# Nanobody replacements against an Fe2OG dioxygenase domain-containing protein

The target was an Fe2OG dioxygenase domain-containing protein from Pseudomonadota.

Target sequence: MIREGIRGDLTQWLEPGESEACDEYLGVMDSLRQALNASLFLGLEDFECHFALYPPGAYYQKHVDRFRDDDARTVSAVLYLNDAWLPEHGGALRLHLPQRQVDIQPTGGSLVVFMSAGTEHEVLPASRDRLSLTGWFRRRNESLLQLS

Starting nanobody, numbered sequentially: QVQLVESGGGSVQAGGSLRLSCAASGSTSSIYIMGWFRQAPGKEREGVAALHTDDGSTYYADSVKGRFTVSLDNAKNTVYLQMNSLKPEDTALYYCAAFEPSELLFALSDEYTYWGQGTQVTVSA

Co-folded model of the target and the binder:
């Protein structure tokens, strides 16, 4: 079952060699991938990410990051790039947890990491441009498909 | 609440084998990964092997690949670690652990959610 959310962002995928800053970020994420595999045995094989720009009023409705046809996404990682973010600007990442809801402000320099399959979330509209690097650690899922 | 009880530790000479067991009880349906960790005196705890419950994938530390095998008996909710060709450097306190995915920002915790009490494995030269 594919569930495509409504997303109002503009995206630009990162490729190695595009800039020193991008290469540095990709290197840090590769180190994180290795640490997650060593500590949690998550089986992560690569990382992909893109810039995401939400203009004022744009949003992303409630969703999970791992869709059935892209079940390789295992850990979601979002780096926020906004300066001087204030609560009145809106734009929270809203996480829908089993017994509570948590809003995370997209404050520059913050890195949010969560399991792609189990964490329902949305991006609320903001009154200003909202910039992030959004990415996913993926595993190669060569195991049997679920029966049913 | 999940409780984990290890068994099967002991002393063995180098080259020998041991099989560790970890029986899981309680609310186990949300467990994503069952894993084995070890800690030698004066060293940091390190991962040994793990099994993903959704697809049966297994993962091993480089130091144990080809010698250790992790497996799961779903009927008994029991994970096993078969340890062959044991070496003195495998001497450690071995822990069973279970990972229940967090939906919170801090899912990067380097700790599994539930831990057993540990079982000692001693390998003599």
């Amino acid at each position: 079952m594919i569930r495509e959310g409504i997303r109002g962002d503009l995206t630009q995928w990162l490729e190695p060699g595009e800039s020193e800053a991008c290469d540095e970020y990709l290197g840090v994420m590769d180190s994180l991938r290795q640490a997650l595999n060593a500590s949690l045995f998550l089986g992560l094989e690569d990382f992909e990410c893109h810039f995401a720009l939400y203009p004022p009023g744009a949003y992303y409705q409630k969703h999970v990051d791992r869709f059935r046809d892209d079940d390789a996404r295992t850990v979601s990682a979002v780096l926020y790039l906004n300066d001087a973010w204030l609560p009145e600007h809106g734009g929270a990442l809203r996480l829908h947890l089993p017994q509570r809801q948590v809003d995370i402000q997209p404050t520059g320099g913050s890195l949010v990491v969560f399991m792609s399959a189990g964490t329902e979330h949305e991006v609320l509209p903001a009154s200003r441009d909202r910039l992030s690097l959004t990415g996913w650690f993926r595993r190669r899922n060569e195991s049997l498909l679920q029966l049913s | 609440q999940v409780q984990l009880v290890e068994s099967g530790g002991g002393s063995v000479q180098a080259g020998g084998s041991l099989r560790l067991s970890c029986a899981a009880s309680g609310s186990t349906s949300s467990i994503y990964i069952m894993g084995w960790f070890r800690q030698a005196p004066g060293k940091e705890r390190e991962g040994v092997a793990a099994l993903h419950t959704d697809d049966g994938s297994t993962y091993y530390a480089d130091s144990v690949k080809g010698r250790f095998t992790v497996s799961l008996d779903n009927a008994k909710n029991t994970v096993y670690l078969q340890m062959n060709s044991l070496k003195p450097e495998d001497t450690a306190l071995y822990y069973c652990a279970a990972f229940e995915p967090s939906e919170l920002l801090f899912a990067l915790s380097d700790e599994y959610t539930y831990w057993g009490q540990g079982t000692q494995v001693t390998v003599s030269a």

All structures were computed, and effects on binding were inferred from those models rather than measured.

## CDR2 and its surroundings

The first candidate, S109G, replaced a CDR3 serine that had no stable contact with the target. It scored level with the starting design, which remained the incumbent. The glycine made no contact either. Binder D54 and D55 lost their salt bridges to target R139 while I33 gained contact with target L40, so losses and gains may have offset each other.

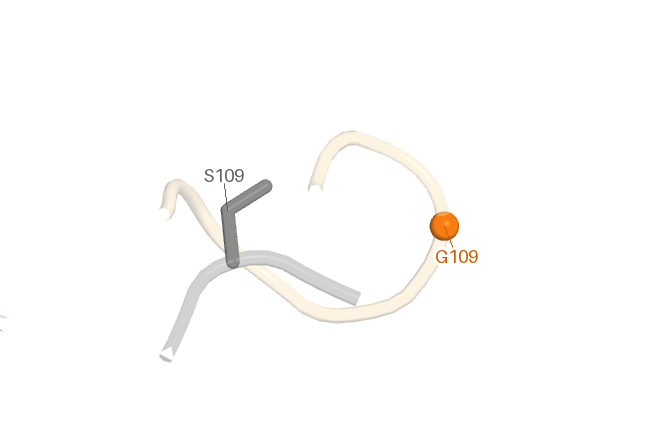
S109G, with the old binder overlaid on the new pose and no target residue near enough to draw; close-ups show old side chains in gray, new ones in orange and target residues in blue. Dashes in these pictures mark polar contacts in a single prediction; the text goes by what most predictions agree on, which may be fewer bonds.

S57A changed a CDR2 serine that also lacked a lasting contact. This candidate was predicted to bind better and became the incumbent. The alanine grazed target R139, and binder Y59 gained a hydrogen bond to that arginine, suggesting a partly indirect benefit.

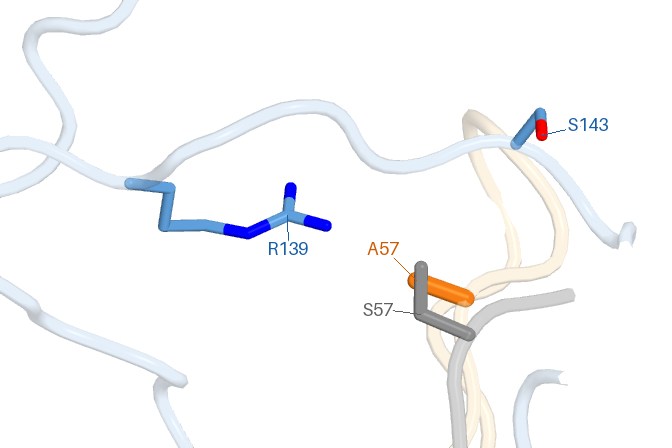
S57A with target R139 and S143.

In D55N/Y59R/E111G, the original D55 formed a salt bridge with target R139, Y59 touched target F41, G43 and R139, and CDR3 residue E111 brushed target L40. The candidate came out far behind in the prediction, with no reliable binding mode. Removing an acid and adding a base near target R139 may have been unfavorable, although no replacement was isolated.

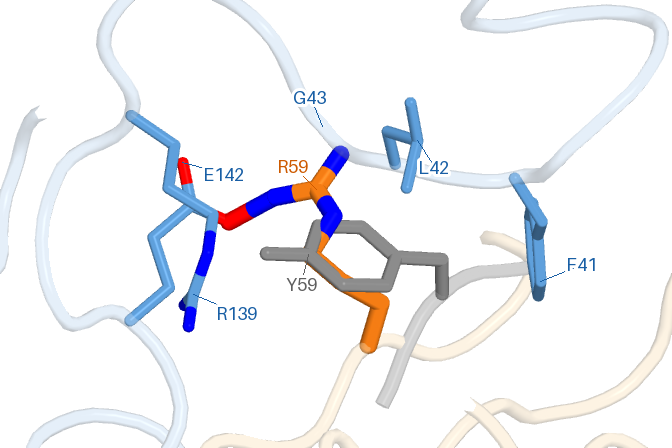
Y59R with target F41, L42, G43, R139 and E142.

Y32H/A50G altered a CDR1 tyrosine lying against target M115 and a CDR2 alanine lying against target F41. It scored far below the incumbent. The nanobody repositioned, the histidine held no contact, and the glycine only skimmed target F41. Both replacements reduced nonpolar surface, which probably loosened the fit.

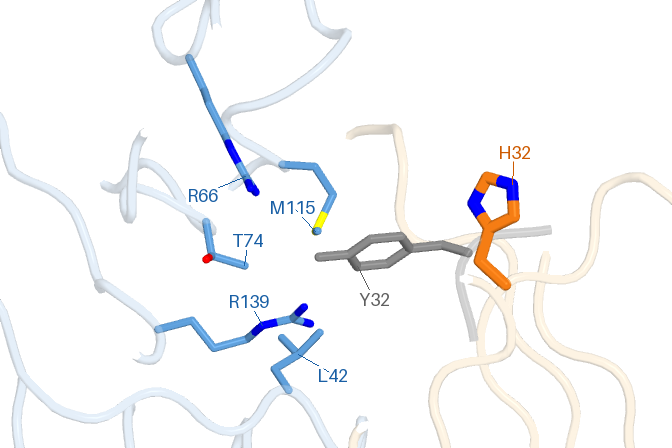
Y32H with target L42, R66, T74, M115 and R139.

I33Q/E111L replaced a CDR1 isoleucine in light contact with target L40, F41 and L42, along with the glutamate near target L40. Predicted binding was much weaker, and the nanobody could not be placed reliably. A polar amide may suit that hydrophobic stretch poorly, but the leucine could also have been responsible.

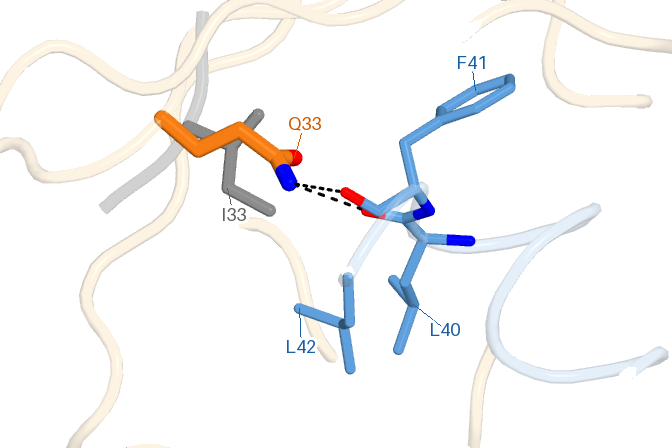
I33Q with target L40, F41 and L42.

D55E lengthened an acidic side chain paired with target R139. The candidate was expected to be a weaker binder. The glutamate held no contact, the nanobody moved, and binder H52 lost its hydrogen bonds to target F41 and R139. Charge alone seemed insufficient here, and the shorter aspartate probably fitted the local geometry better.

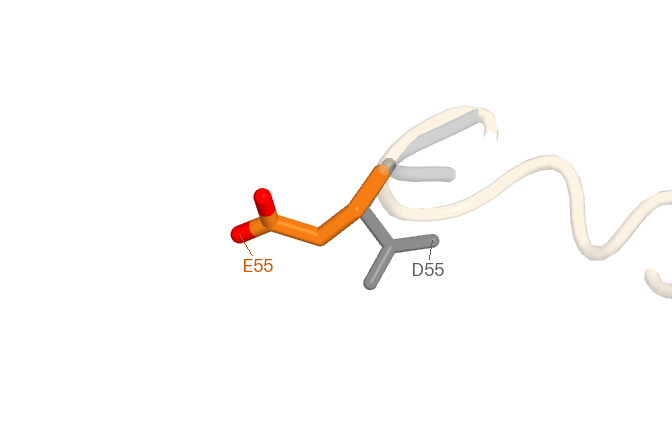
D55E, with the old binder overlaid on the new pose and no target residue within drawing range.

## CDR3 and the target's hydrophobic face

F99L/E100L/P101A changed consecutive CDR3 residues: F99 had rested on target L40, E100 had no persistent partner, and P101 had rested on target M115. The candidate scored far above the incumbent and replaced it. Binder L99 now met target M115, and L100 lightly touched target P98 and M115. Binder A101 contacted target A117 and formed a main-chain hydrogen bond with target G118, while Y32 gained contacts with target R66, T74 and A117. Removing proline frees a backbone NH and relaxes the loop, which may have helped, but the credit belonged to the set.

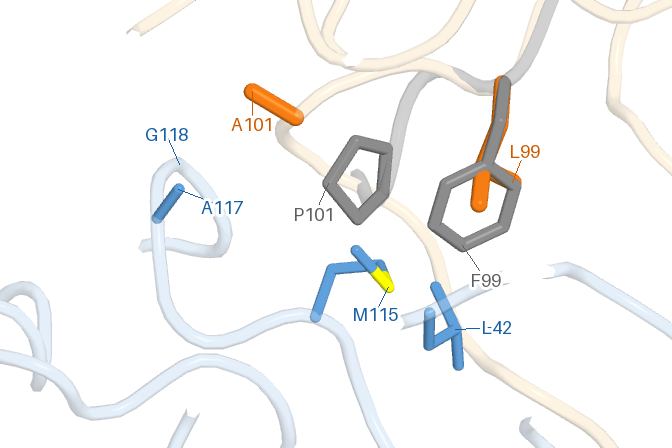
P101A and F99L with target L42, M115, A117 and G118, the old binder overlaid on the new pose.

L100I exchanged the leucine at the edge of target P98 and M115 for its isomer. It was predicted to bind worse. The isoleucine kept the same light contacts, but binder Y32 lost target R66 and A117. Branching closer to the backbone may have disturbed the neighboring loop.

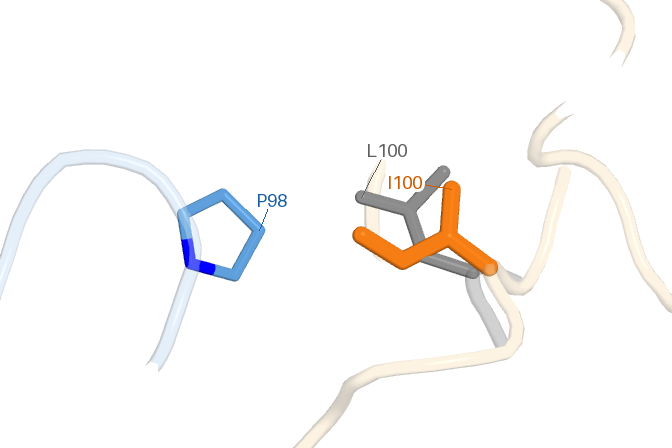
L100I with target P98.

F106D/D110L replaced a CDR3 phenylalanine with no regular contact and an aspartate that brushed target S39 and L40. This pair came out ahead in the prediction and was carried forward. Binder D106 remained unengaged, whereas L110 settled against A35, L36 and S39 of a target helix, and I33 gained contact with target L42. A leucine in place of a charge on that largely nonpolar surface was the likelier cause, though it was not tested alone.

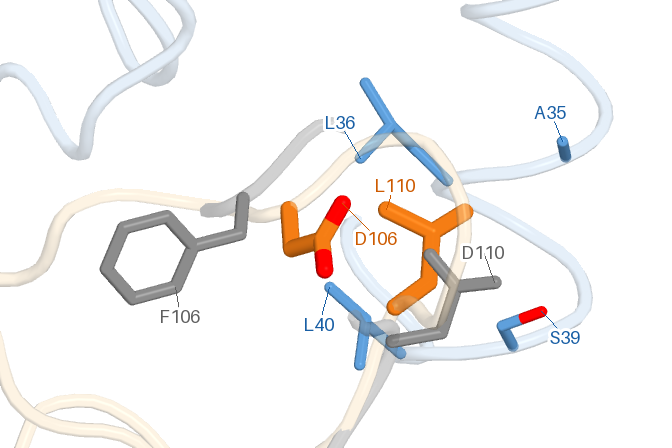
D110L and F106D with target A35, L36, S39 and L40.

Y32K/S102L/L110T changed the tyrosine on target T74 and M115, a CDR3 serine against target P98 and G118, and the leucine on the helix. The result was expected to be a much weaker binder. In a rearranged complex, the lysine only grazed target A117, the new leucine moved to target L40 and M115, and the threonine retained just target S39. Binder A101 also lost its bond to target G118. New contacts apparently could not make up for those lost.

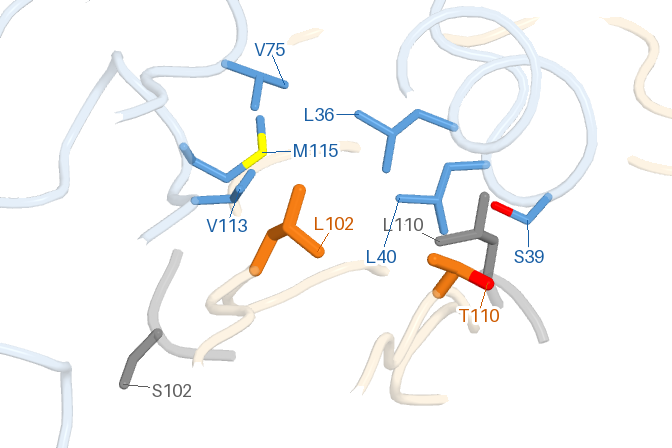
S102L and L110T with target L36, S39, L40, V75, V113 and M115, the old binder overlaid on the new pose.

## Contacts around target L40 and G118

H52R/L100E replaced the CDR2 histidine that bonded to the backbone of target F41 and touched target L42 and R139, together with the leucine near target P98 and M115. It fell far behind in the prediction, and no dependable complex emerged. An arginine beside target R139 could have caused repulsion, although the glutamate may have contributed.

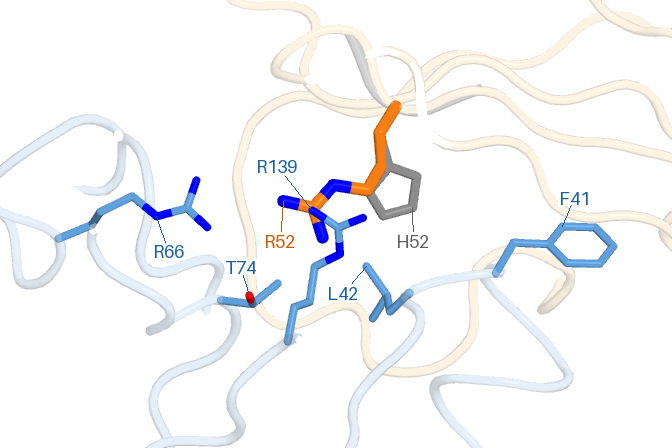
H52R with target F41, L42, R66, T74 and R139, the variant overlaid on the earlier design's pose.

Y112W enlarged a CDR3 tyrosine that lay on target L40 and hydrogen-bonded to its backbone. Predicted binding was essentially unchanged, and the incumbent stayed. The tryptophan still covered target L40 and bonded to the backbone of target S39 instead, so either aromatic donor seemed to serve.

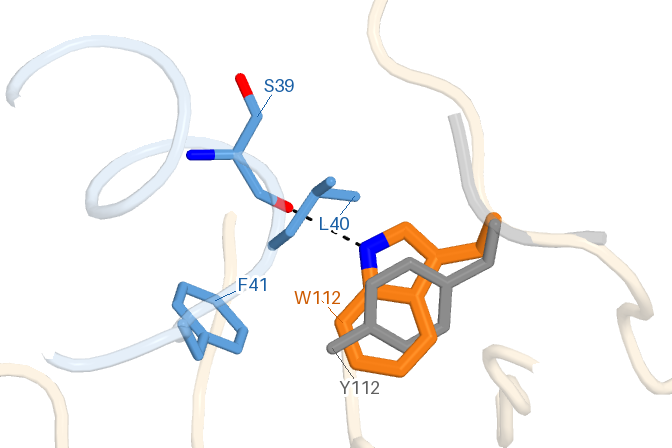
Y112W with target S39, L40 and F41.

S102N/L104I altered the serine against target P98 and G118 and a CDR3 leucine against target L95 and I104. This candidate was predicted to bind more weakly. The asparagine kept the serine's partners, while the new isoleucine touched target L95 and L97 but not target I104. These modest differences did not clearly explain the decline.

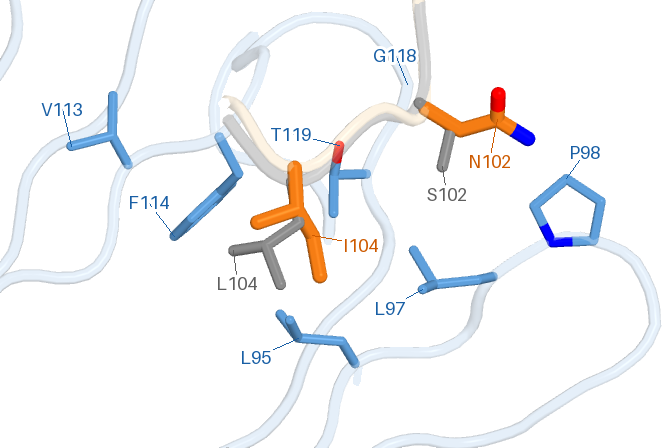
L104I and S102N with target L95, L97, P98, V113, F114, G118 and T119.

L100E/S102T/Y112F changed the leucine near target P98 and M115, the same serine, and the tyrosine bonded to target L40. It scored below the incumbent. The threonine added contacts with target L97 and T119 and a hydrogen bond to the backbone of target G118. However, the phenylalanine could not supply the tyrosine's bond, the glutamate merely brushed target M115, and binder L104 lost target I104. These losses may have outweighed the gains.

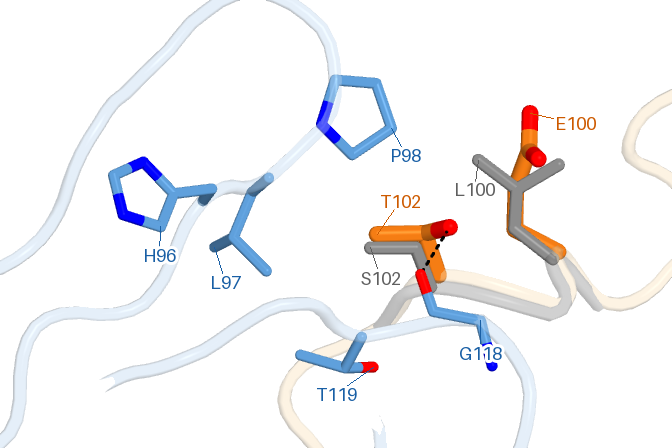
S102T and L100E with target H96, L97, P98, G118 and T119.

I33R/Y112W replaced the isoleucine on target L42 and the tyrosine on target L40. The pair was predicted to bind worse. The tryptophan again bonded to target S39. The arginine bonded to the backbone of target F41, while binder H52 lost its own bond there and its contact with target L42. Because Y112W alone had been neutral, the arginine was the probable cause, perhaps by displacing the histidine.

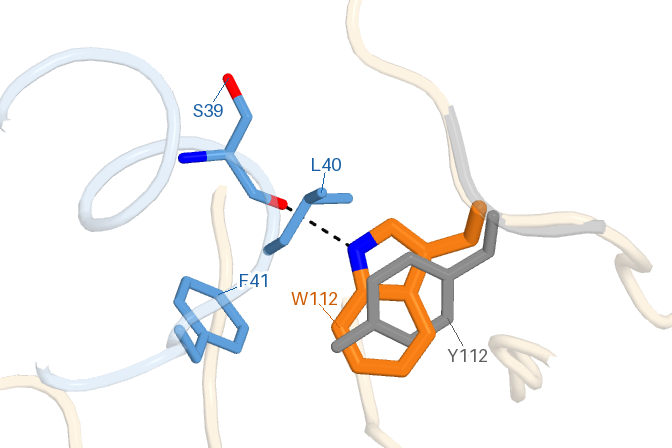
Y112W with target S39, L40 and F41.

S102G removed the side chain that sat against target P98 and G118. The candidate scored far below the incumbent and could not be positioned with confidence. Glycine offers less contact surface and more flexibility, so the serine probably helped hold this part of CDR3 in place.

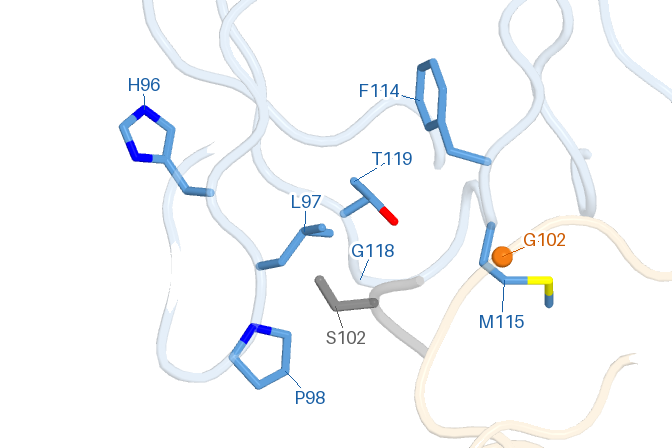
S102G with target H96, L97, P98, F114, M115, G118 and T119, the variant overlaid on the earlier design's pose.

## The edge at target R66 and R139

D54A removed a CDR2 carboxylate that formed salt bridges with target R66 and R139. It came out about even in the prediction and was not adopted. The alanine made no lasting contact, suggesting that those bridges added little net benefit, as is common when charges are exposed to water.

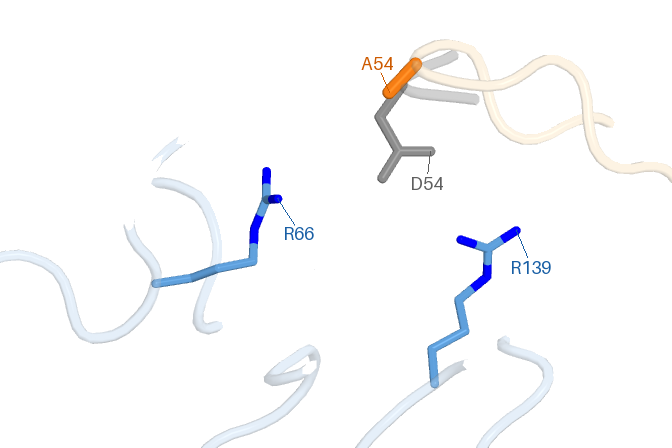
D54A with target R66 and R139.

## What the predictions favor

The best design carried S57A/F99L/E100L/P101A/F106D/D110L. It was predicted to bind far more tightly than the starting nanobody, with a confidently modelled interface.

Final sequence: QVQLVESGGGSVQAGGSLRLSCAASGSTSSIYIMGWFRQAPGKEREGVAALHTDDGATYYADSVKGRFTVSLDNAKNTVYLQMNSLKPEDTALYYCAALLASELLDALSLEYTYWGQGTQVTVSA

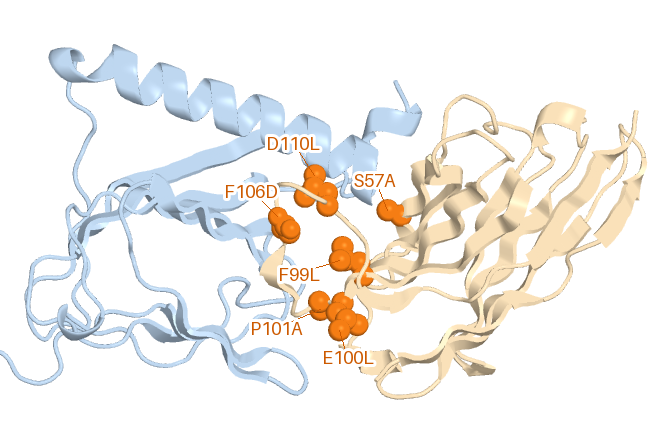
The whole final complex, with the target in pale blue, the binder in pale orange and side chains that differ from the start as orange spheres.

The predictions favored a CDR3 combining nonpolar contact with backbone pairing. Binder L99 covered target M115, L104 met target L95 and I104, L105 lay against target L40, V75, V113 and M115, and L110 covered the helix at target A35, L36 and S39. Main-chain hydrogen bonds joined binder A101, E103 and L105 to target G118, M115 and V113, respectively. Leucine was preferred to isoleucine at binder position 100, and every candidate that replaced binder S102 fell behind. Binder position 112 accepted tyrosine or tryptophan, both aromatic hydrogen-bond donors.

Around target F41, L42 and R139, the favored binder kept I33, A50, H52, Y59 and a short acid at position 55, with alanine at 57 and Y32 nearby on target T74 and M115. Its D54 was dispensable. The models argued against glycine at binder position 102, glutamate at 55 and, less directly, polar replacements at 33 or added positive charge near target R139.